# Designing a nanobody against HypA

HypA is a hydrogenase maturation factor that helps deliver nickel to [NiFe] hydrogenases, and the version used here came from Desulfovibrionaceae. The site comprised its N-terminal helix and a nearby strand, together with the loop leading into that strand.

Target sequence: MHEATIVLGALTIVEEEMKKLGLNTVSRITLCRGELACVEEQTLQGCFEIASQTGFAQGAELAIERIPISFKCTRCDTIETTKILPSSCRHCGSEHLNLATGRELYVKNFEAE

Starting nanobody (VHH, 125 residues): QVQLQESGGGLVQAGGSLRLSCAASGRTFSIFAYGWFRQAPGKEREFVATIYWSAGDTYYTDSVKGRFTISRDNAKNTVYLQMNSLKPDDTAVYYCAASTLIIFTFENESLYDYWGQGTQVTVSS

In silico complex, binder last:
Amino acid sequence: MHEATIVLGALTIVEEEMKKLGLNTVSRITLCRGELACVEEQTLQGCFEIASQTGFAQGAELAIERIPISFKCTRCDTIETTKILPSSCRHCGSEHLNLATGRELYVKNFEAE
Amino acid sequence: QVQLQESGGGLVQAGGSLRLSCAASGRTFSIFAYGWFRQAPGKEREFVATIYWSAGDTYYTDSVKGRFTISRDNAKNTVYLQMNSLKPDDTAVYYCAASTLIIFTFENESLYDYWGQGTQVTVSS
């Protein structure tokens, strides 16, 4: 399961960082997810709940912050947030658009003690 | 704050091997992952491989799996890309990159904060 691999990978890396810092338990992990990232939020939450039943992350919260889709026009450099993939720039009408945000997936931070 | 310097590029015949190095200096303690990207003439830069510094997990683009190996030397703060069974299609400028984030979209170059100058790899037939 793709979501389970992501959750376990995040927990592994967070645990290694906590060891370097002399921390023992994590209470919250915040993950940034682009609207176009190929993961299901509910599945991520479910995988995290299972993986955090014991150990350094017992009882921890997974917070998911969404990153909206945005496009950059390569003609006028305007960046616009959108819910639907646009065919042209709203500022200059150019059809030359590059995806600027929406495919990210990373750990933003964690809270530990 | 972090500087990356690639080396080891050059001209090699198809089927040959080359090892790229990326020396990291500066405030490297904040780096979670190192990656290699490449850009052929007239093409967009593309993901090649990533290694997590702490965990050592590695990830590869499909076209290089089984031929390329990313590795690290923590004592030297150096990342390597061992490239075997090279093909003319591997001809590109290879860039070392580093991220201060625990990333899961390895191909997304916007998540890498630091970049080297690049080293040319040319594979002749």

Both chains are numbered sequentially, without an antibody numbering scheme. All structures and changes in binding were computed, and none was checked by measurement. Each mutant was built on and compared with the baseline, the best design up to that point.

## 1. F29S+T105G

Predicted affinity fell sharply, and the mutant could not be placed reliably on HypA. Binder F29, in CDR1, had made no persistent contact, whereas T105, in CDR3, had packed against target L105 and hydrogen-bonded to its backbone. Glycine removes that side chain and loosens the loop, a plausible cause, though F29S may have contributed.

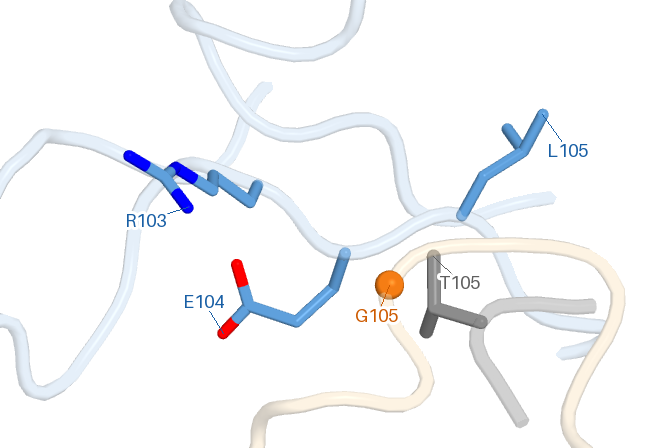
T105G beside target R103, E104 and L105, with the old side chain in gray, the new one in orange and target residues in blue. The close-ups each come from a single predicted structure, whose polar contacts are dashed; the text follows the consensus of the predictions, so the two can differ.

## 2. Y52R+T105D

This mutant was expected to be a much weaker binder, and its position was uncertain. Binder Y52, in CDR2, had rested on I13 of the target helix. Both substitutions put a charge where a neutral residue had met a hydrophobic one, and the aspartate may also have been repelled by target E104.

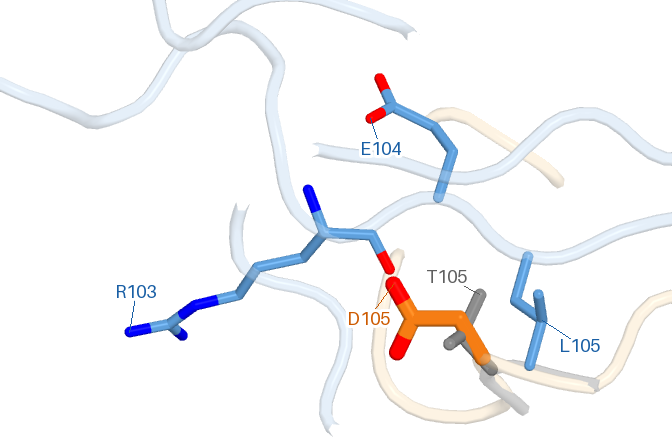
T105D with target R103, E104 and L105.

## 3. F104Y+T105F

These CDR3 substitutions were predicted to destabilize the complex severely, leaving no dependable model. Binder F104 had lain against target I6, G9, A10 and L105, sharing a backbone hydrogen bond with L105. Tyrosine may have brought a hydroxyl into that nonpolar patch, while phenylalanine at 105 added bulk and lacked threonine's hydroxyl.

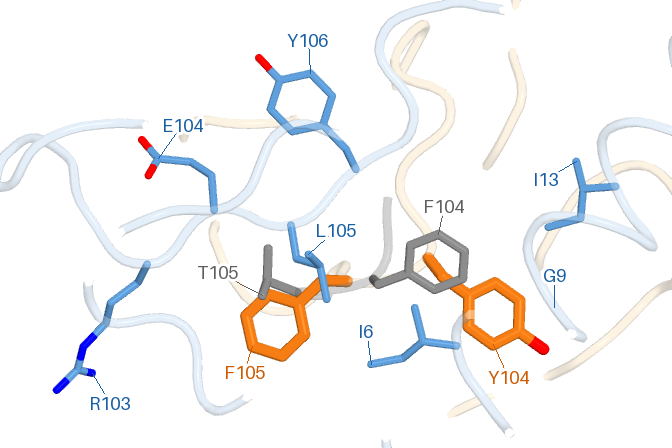
F104Y+T105F overlaid on the baseline pose, near target I6, G9, I13 and L105.

## 4. Y52F

With this single substitution, predicted affinity fell steeply and no convincing pose emerged. Only a hydroxyl was removed, so the model evidently depended on it. The contacts did not explain why, since binder Y52 had simply packed on target I13, which phenylalanine could also do.

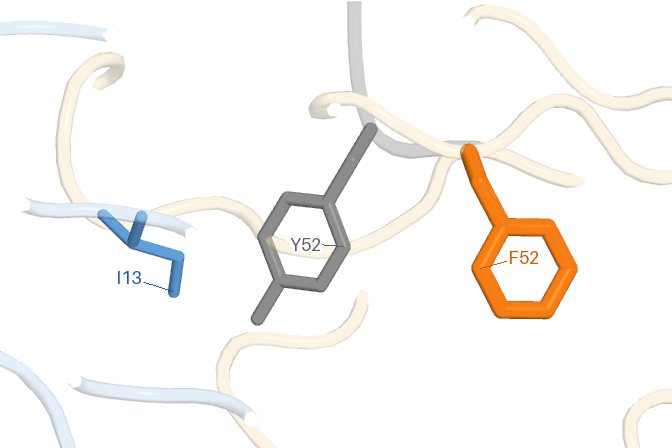
Y52F next to target I13.

## 5. T105S+L111M

The pair was expected to make a far weaker binder, with no well-defined orientation. Binder L111, in CDR3, had leaned on target E104 and Y106. Serine keeps threonine's hydroxyl and methionine stays hydrophobic, but both lose a branch, so shape may have mattered at one or both positions.

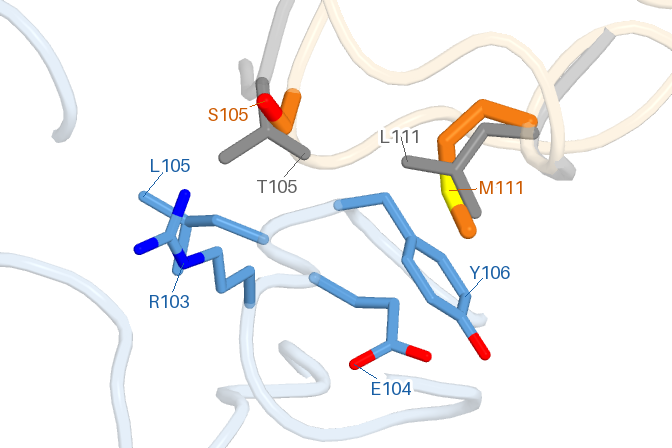
T105S+L111M overlaid on the baseline pose, beside target R103, E104, L105 and Y106.

## 6. F104V+T105M

A large drop in predicted affinity followed, and the model found no trustworthy arrangement. Valine may have been too short to fill the space binder F104 had occupied between the target's helix and strand. Methionine, meanwhile, offered no hydroxyl to the backbone of target L105, and either change could have sufficed.

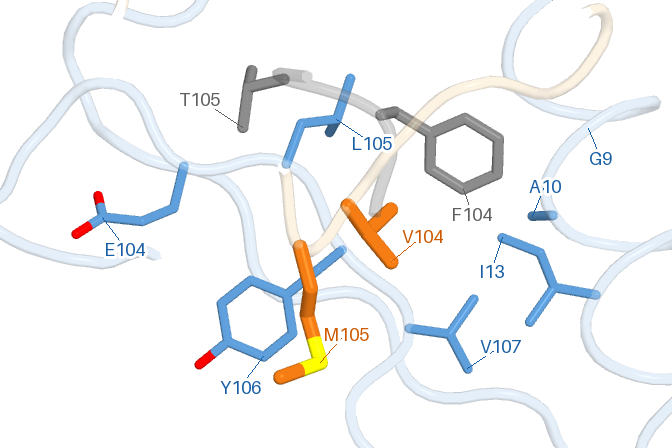
F104V+T105M among target G9, A10, I13, L105 and Y106.

## 7. S54N+I103S

This combination was predicted to destabilize the complex greatly, and its pose was unresolved. Binder S54, in CDR2, had hydrogen-bonded to target K20, and I103, in CDR3, had packed on target Y106. Asparagine may have displaced the polar contact, while serine gave up nonpolar surface against the aromatic ring.

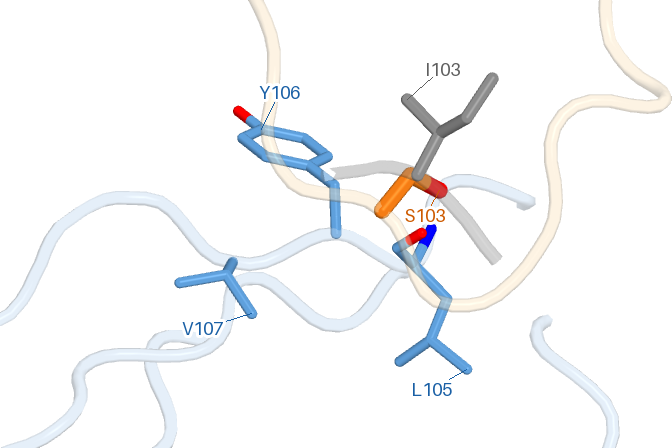
I103S overlaid on the baseline pose, near target L105, Y106 and V107.

## 8. S54Y+I102M

The mutant was expected to bind far more weakly and could not be docked with confidence. Binder I102, in CDR3, had bridged helix and strand, touching target I13 and V107 and pairing with the V107 backbone. Methionine may have supported that extended conformation less well than β-branched isoleucine, or tyrosine may have crowded position 54.

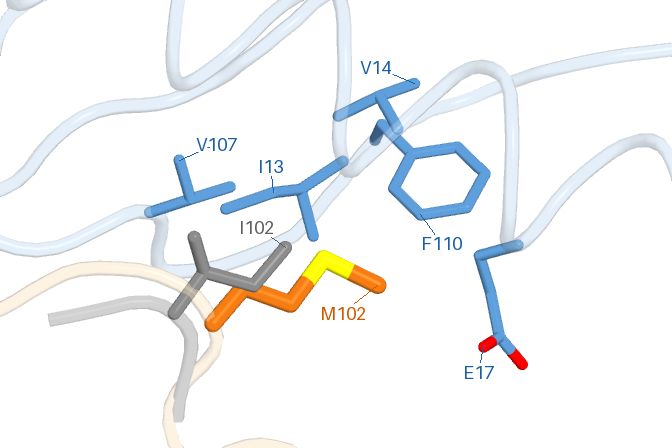
I102M overlaid on the baseline pose, among target I13, V14, E17, V107 and F110.

## 9. F104L+N108L

Predicted affinity rose, and this mutant became the baseline. Binder L104 kept the contacts with target I6, A10 and L105, including the backbone hydrogen bond, and exchanged G9 for Y106. Farther along CDR3, N108 had only grazed target R103 and E104, whereas leucine packed against both, presumably along their aliphatic portions. Binder A55 also gained a contact with target E16. Better nonpolar fit was a reasonable explanation, but neither substitution was tested alone.

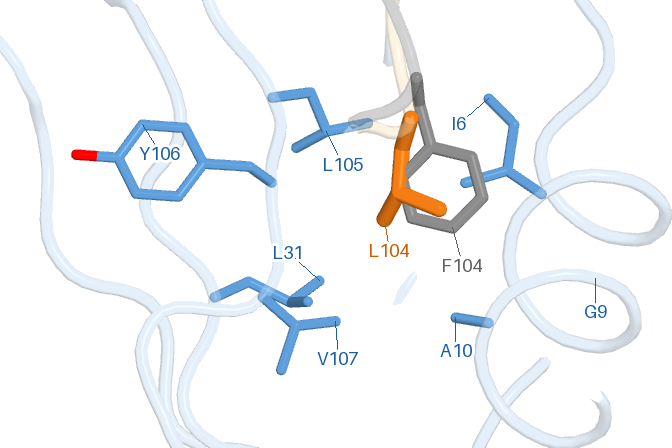
F104L among target I6, G9, A10, L105 and Y106.

## 10. F32P

This CDR1 substitution was predicted to stabilize the complex and was carried forward. Proline packed on target E17, as phenylalanine had, and the contacts changed elsewhere. Binder F29 now touched target L21 and made a backbone hydrogen bond to K20, and binder I102 reached target V14, although binder L104 lost target I6. The smaller, more rigid residue probably let CDR1 settle closer to the helix.

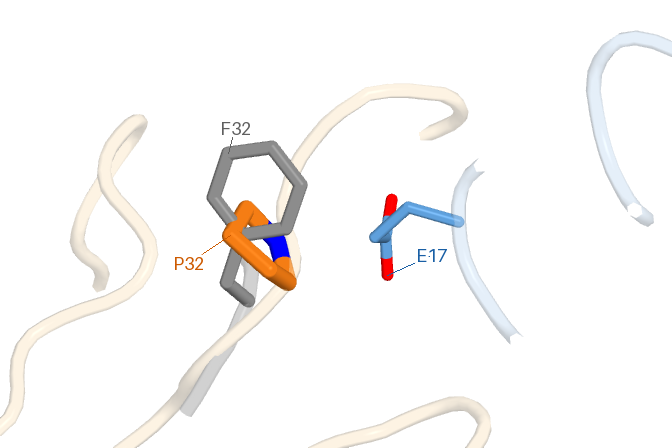
F32P beside target E17.

## 11. F106Y+S110N

With these CDR3 substitutions the nanobody was expected to be a stronger binder, and both entered the baseline. Binder position 106 had no lasting target contact with either residue. At 110, where serine had also had none, asparagine hydrogen-bonded to target E104, and binder S54 picked up packing on target E16. An amide reaching a carboxylate was an appealing explanation, though an indirect effect of F106Y could not be excluded.

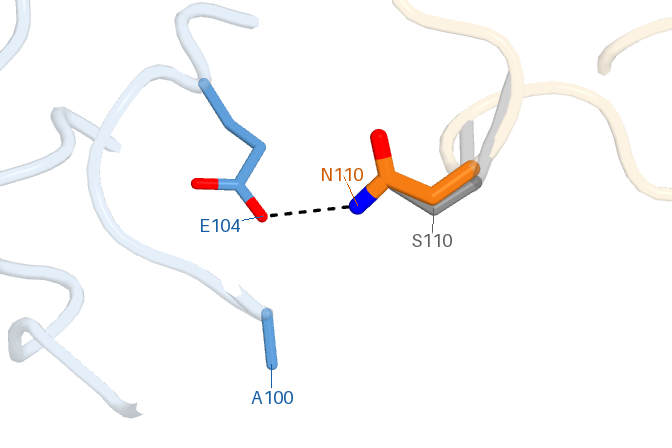
S110N with target A100 and E104.

## 12. S54G+I103K

Predicted affinity fell a long way, with no reliable binding mode. In this baseline, binder S54 packed on target E16 and hydrogen-bonded to E17, and glycine had no side chain to offer either. Binder I103 only brushed target L105 and Y106, so any harm from lysine may have come from its charge or its effect on the loop's shape.

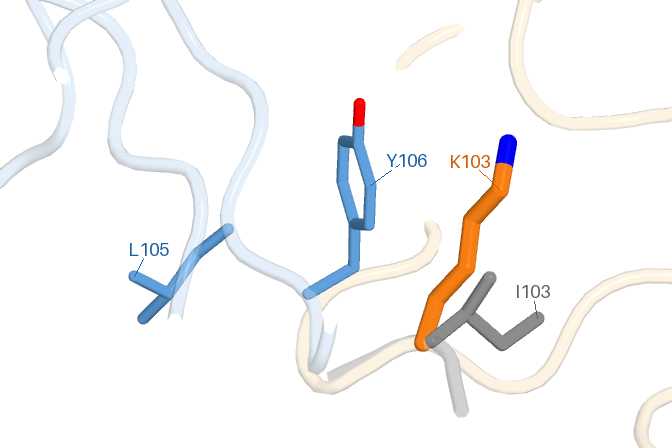
I103K near target L105 and Y106.

## 13. L101Y+L111T

The two substitutions were predicted to be strongly destabilizing, and the complex was poorly defined. Both of these CDR3 leucines had packed on target Y106, with L111 also touching target E104. A bulkier ring at 101 and a shorter, more polar residue at 111 may have spoiled the fit around that tyrosine.

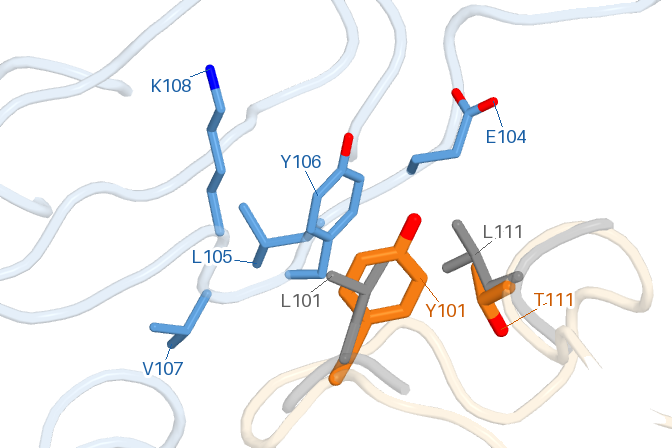
L101Y+L111T overlaid on the baseline pose, around target E104, Y106 and K108.

## 14. P32L+L111N

A much weaker binder was expected, and the model could not settle on a pose. Leucine at 32 gave up proline's backbone constraint beside target E17. Asparagine at 111 was close to leucine in size but polar, and probably suited the ring of target Y106 less well. Their effects could not be separated.

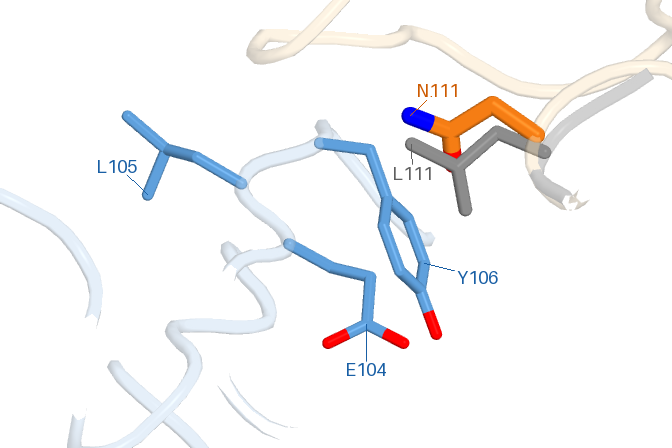
L111N overlaid on the baseline pose, beside target E104, L105 and Y106.

## 15. Y52R+N110G

Here predicted affinity fell markedly, and no credible placement remained. Arginine again replaced the binder's ring on target I13, while glycine removed the amide that had bonded to target E104. Given the result for Y52F, losing the tyrosine might have been enough.

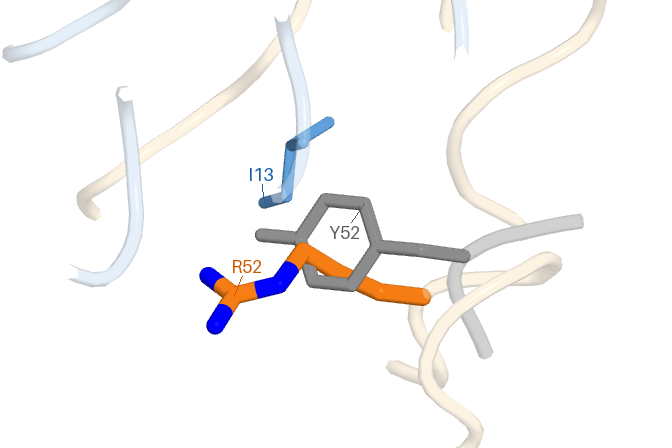
Y52R next to target I13.

## 16. S54N+T105M

This pair was predicted to destabilize the complex badly, leaving its geometry in doubt. Binder T105 had held target L105 through packing and hydrogen bonds, including one between backbones. Methionine lacked its hydroxyl and branching, and asparagine may have fitted less well than binder S54 against target E16 and E17.

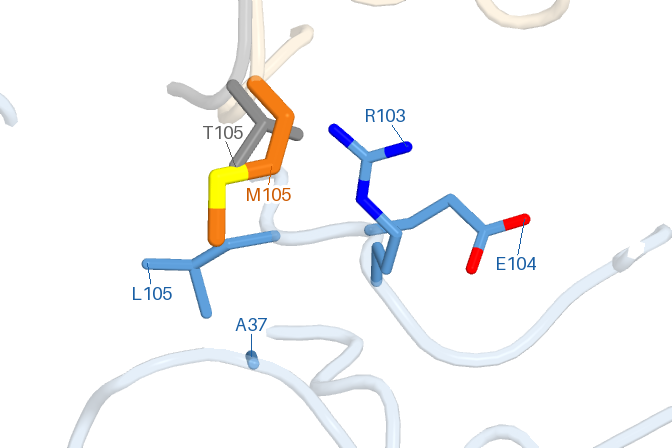
T105M overlaid on the baseline pose, near target A37, R103, E104 and L105.

## The best design

Mutant 11 was the best overall, carrying F32P+F104L+F106Y+N108L+S110N relative to the start. Its interface was modelled with confidence, and it was expected to be a far stronger binder than the starting nanobody.

Final sequence: QVQLQESGGGLVQAGGSLRLSCAASGRTFSIPAYGWFRQAPGKEREFVATIYWSAGDTYYTDSVKGRFTISRDNAKNTVYLQMNSLKPDDTAVYYCAASTLIILTYELENLYDYWGQGTQVTVSS

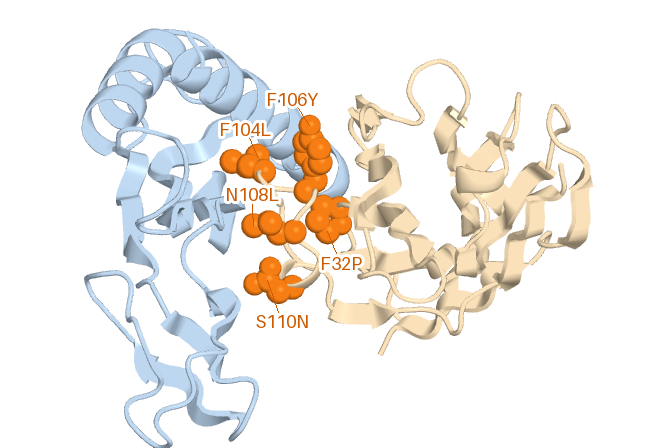
The final complex, with HypA in pale blue, the nanobody in pale orange and side chains that differ from the start as orange spheres.

## What HypA wants from a binder

The predictions favored a CDR3 that paired with the target strand, through backbone hydrogen bonds from binder I102 to target V107 and from binder L104 and T105 to target L105. Aliphatic side chains at 102 and 104 also reached the target helix at A10, I13 and V14. Leucines at binder 101 and 111 packed on target Y106, while leucine at 108 and asparagine at 110 met the target's R103–E104 loop.

Along the helix, the models favored binder Y52 on target I13, a small hydroxyl-bearing residue at 54 beside target E16 and E17, and proline at 32, with binder F29 against target K20 and L21.

The predictions argued against replacing binder Y52, even with phenylalanine. Every mutant that altered binder S54, I103, T105 or L111 also fared much worse, as did those changing L101 or I102, although each carried a second substitution. Those residues are best kept, and added charge or bulk at the nonpolar contacts is best avoided.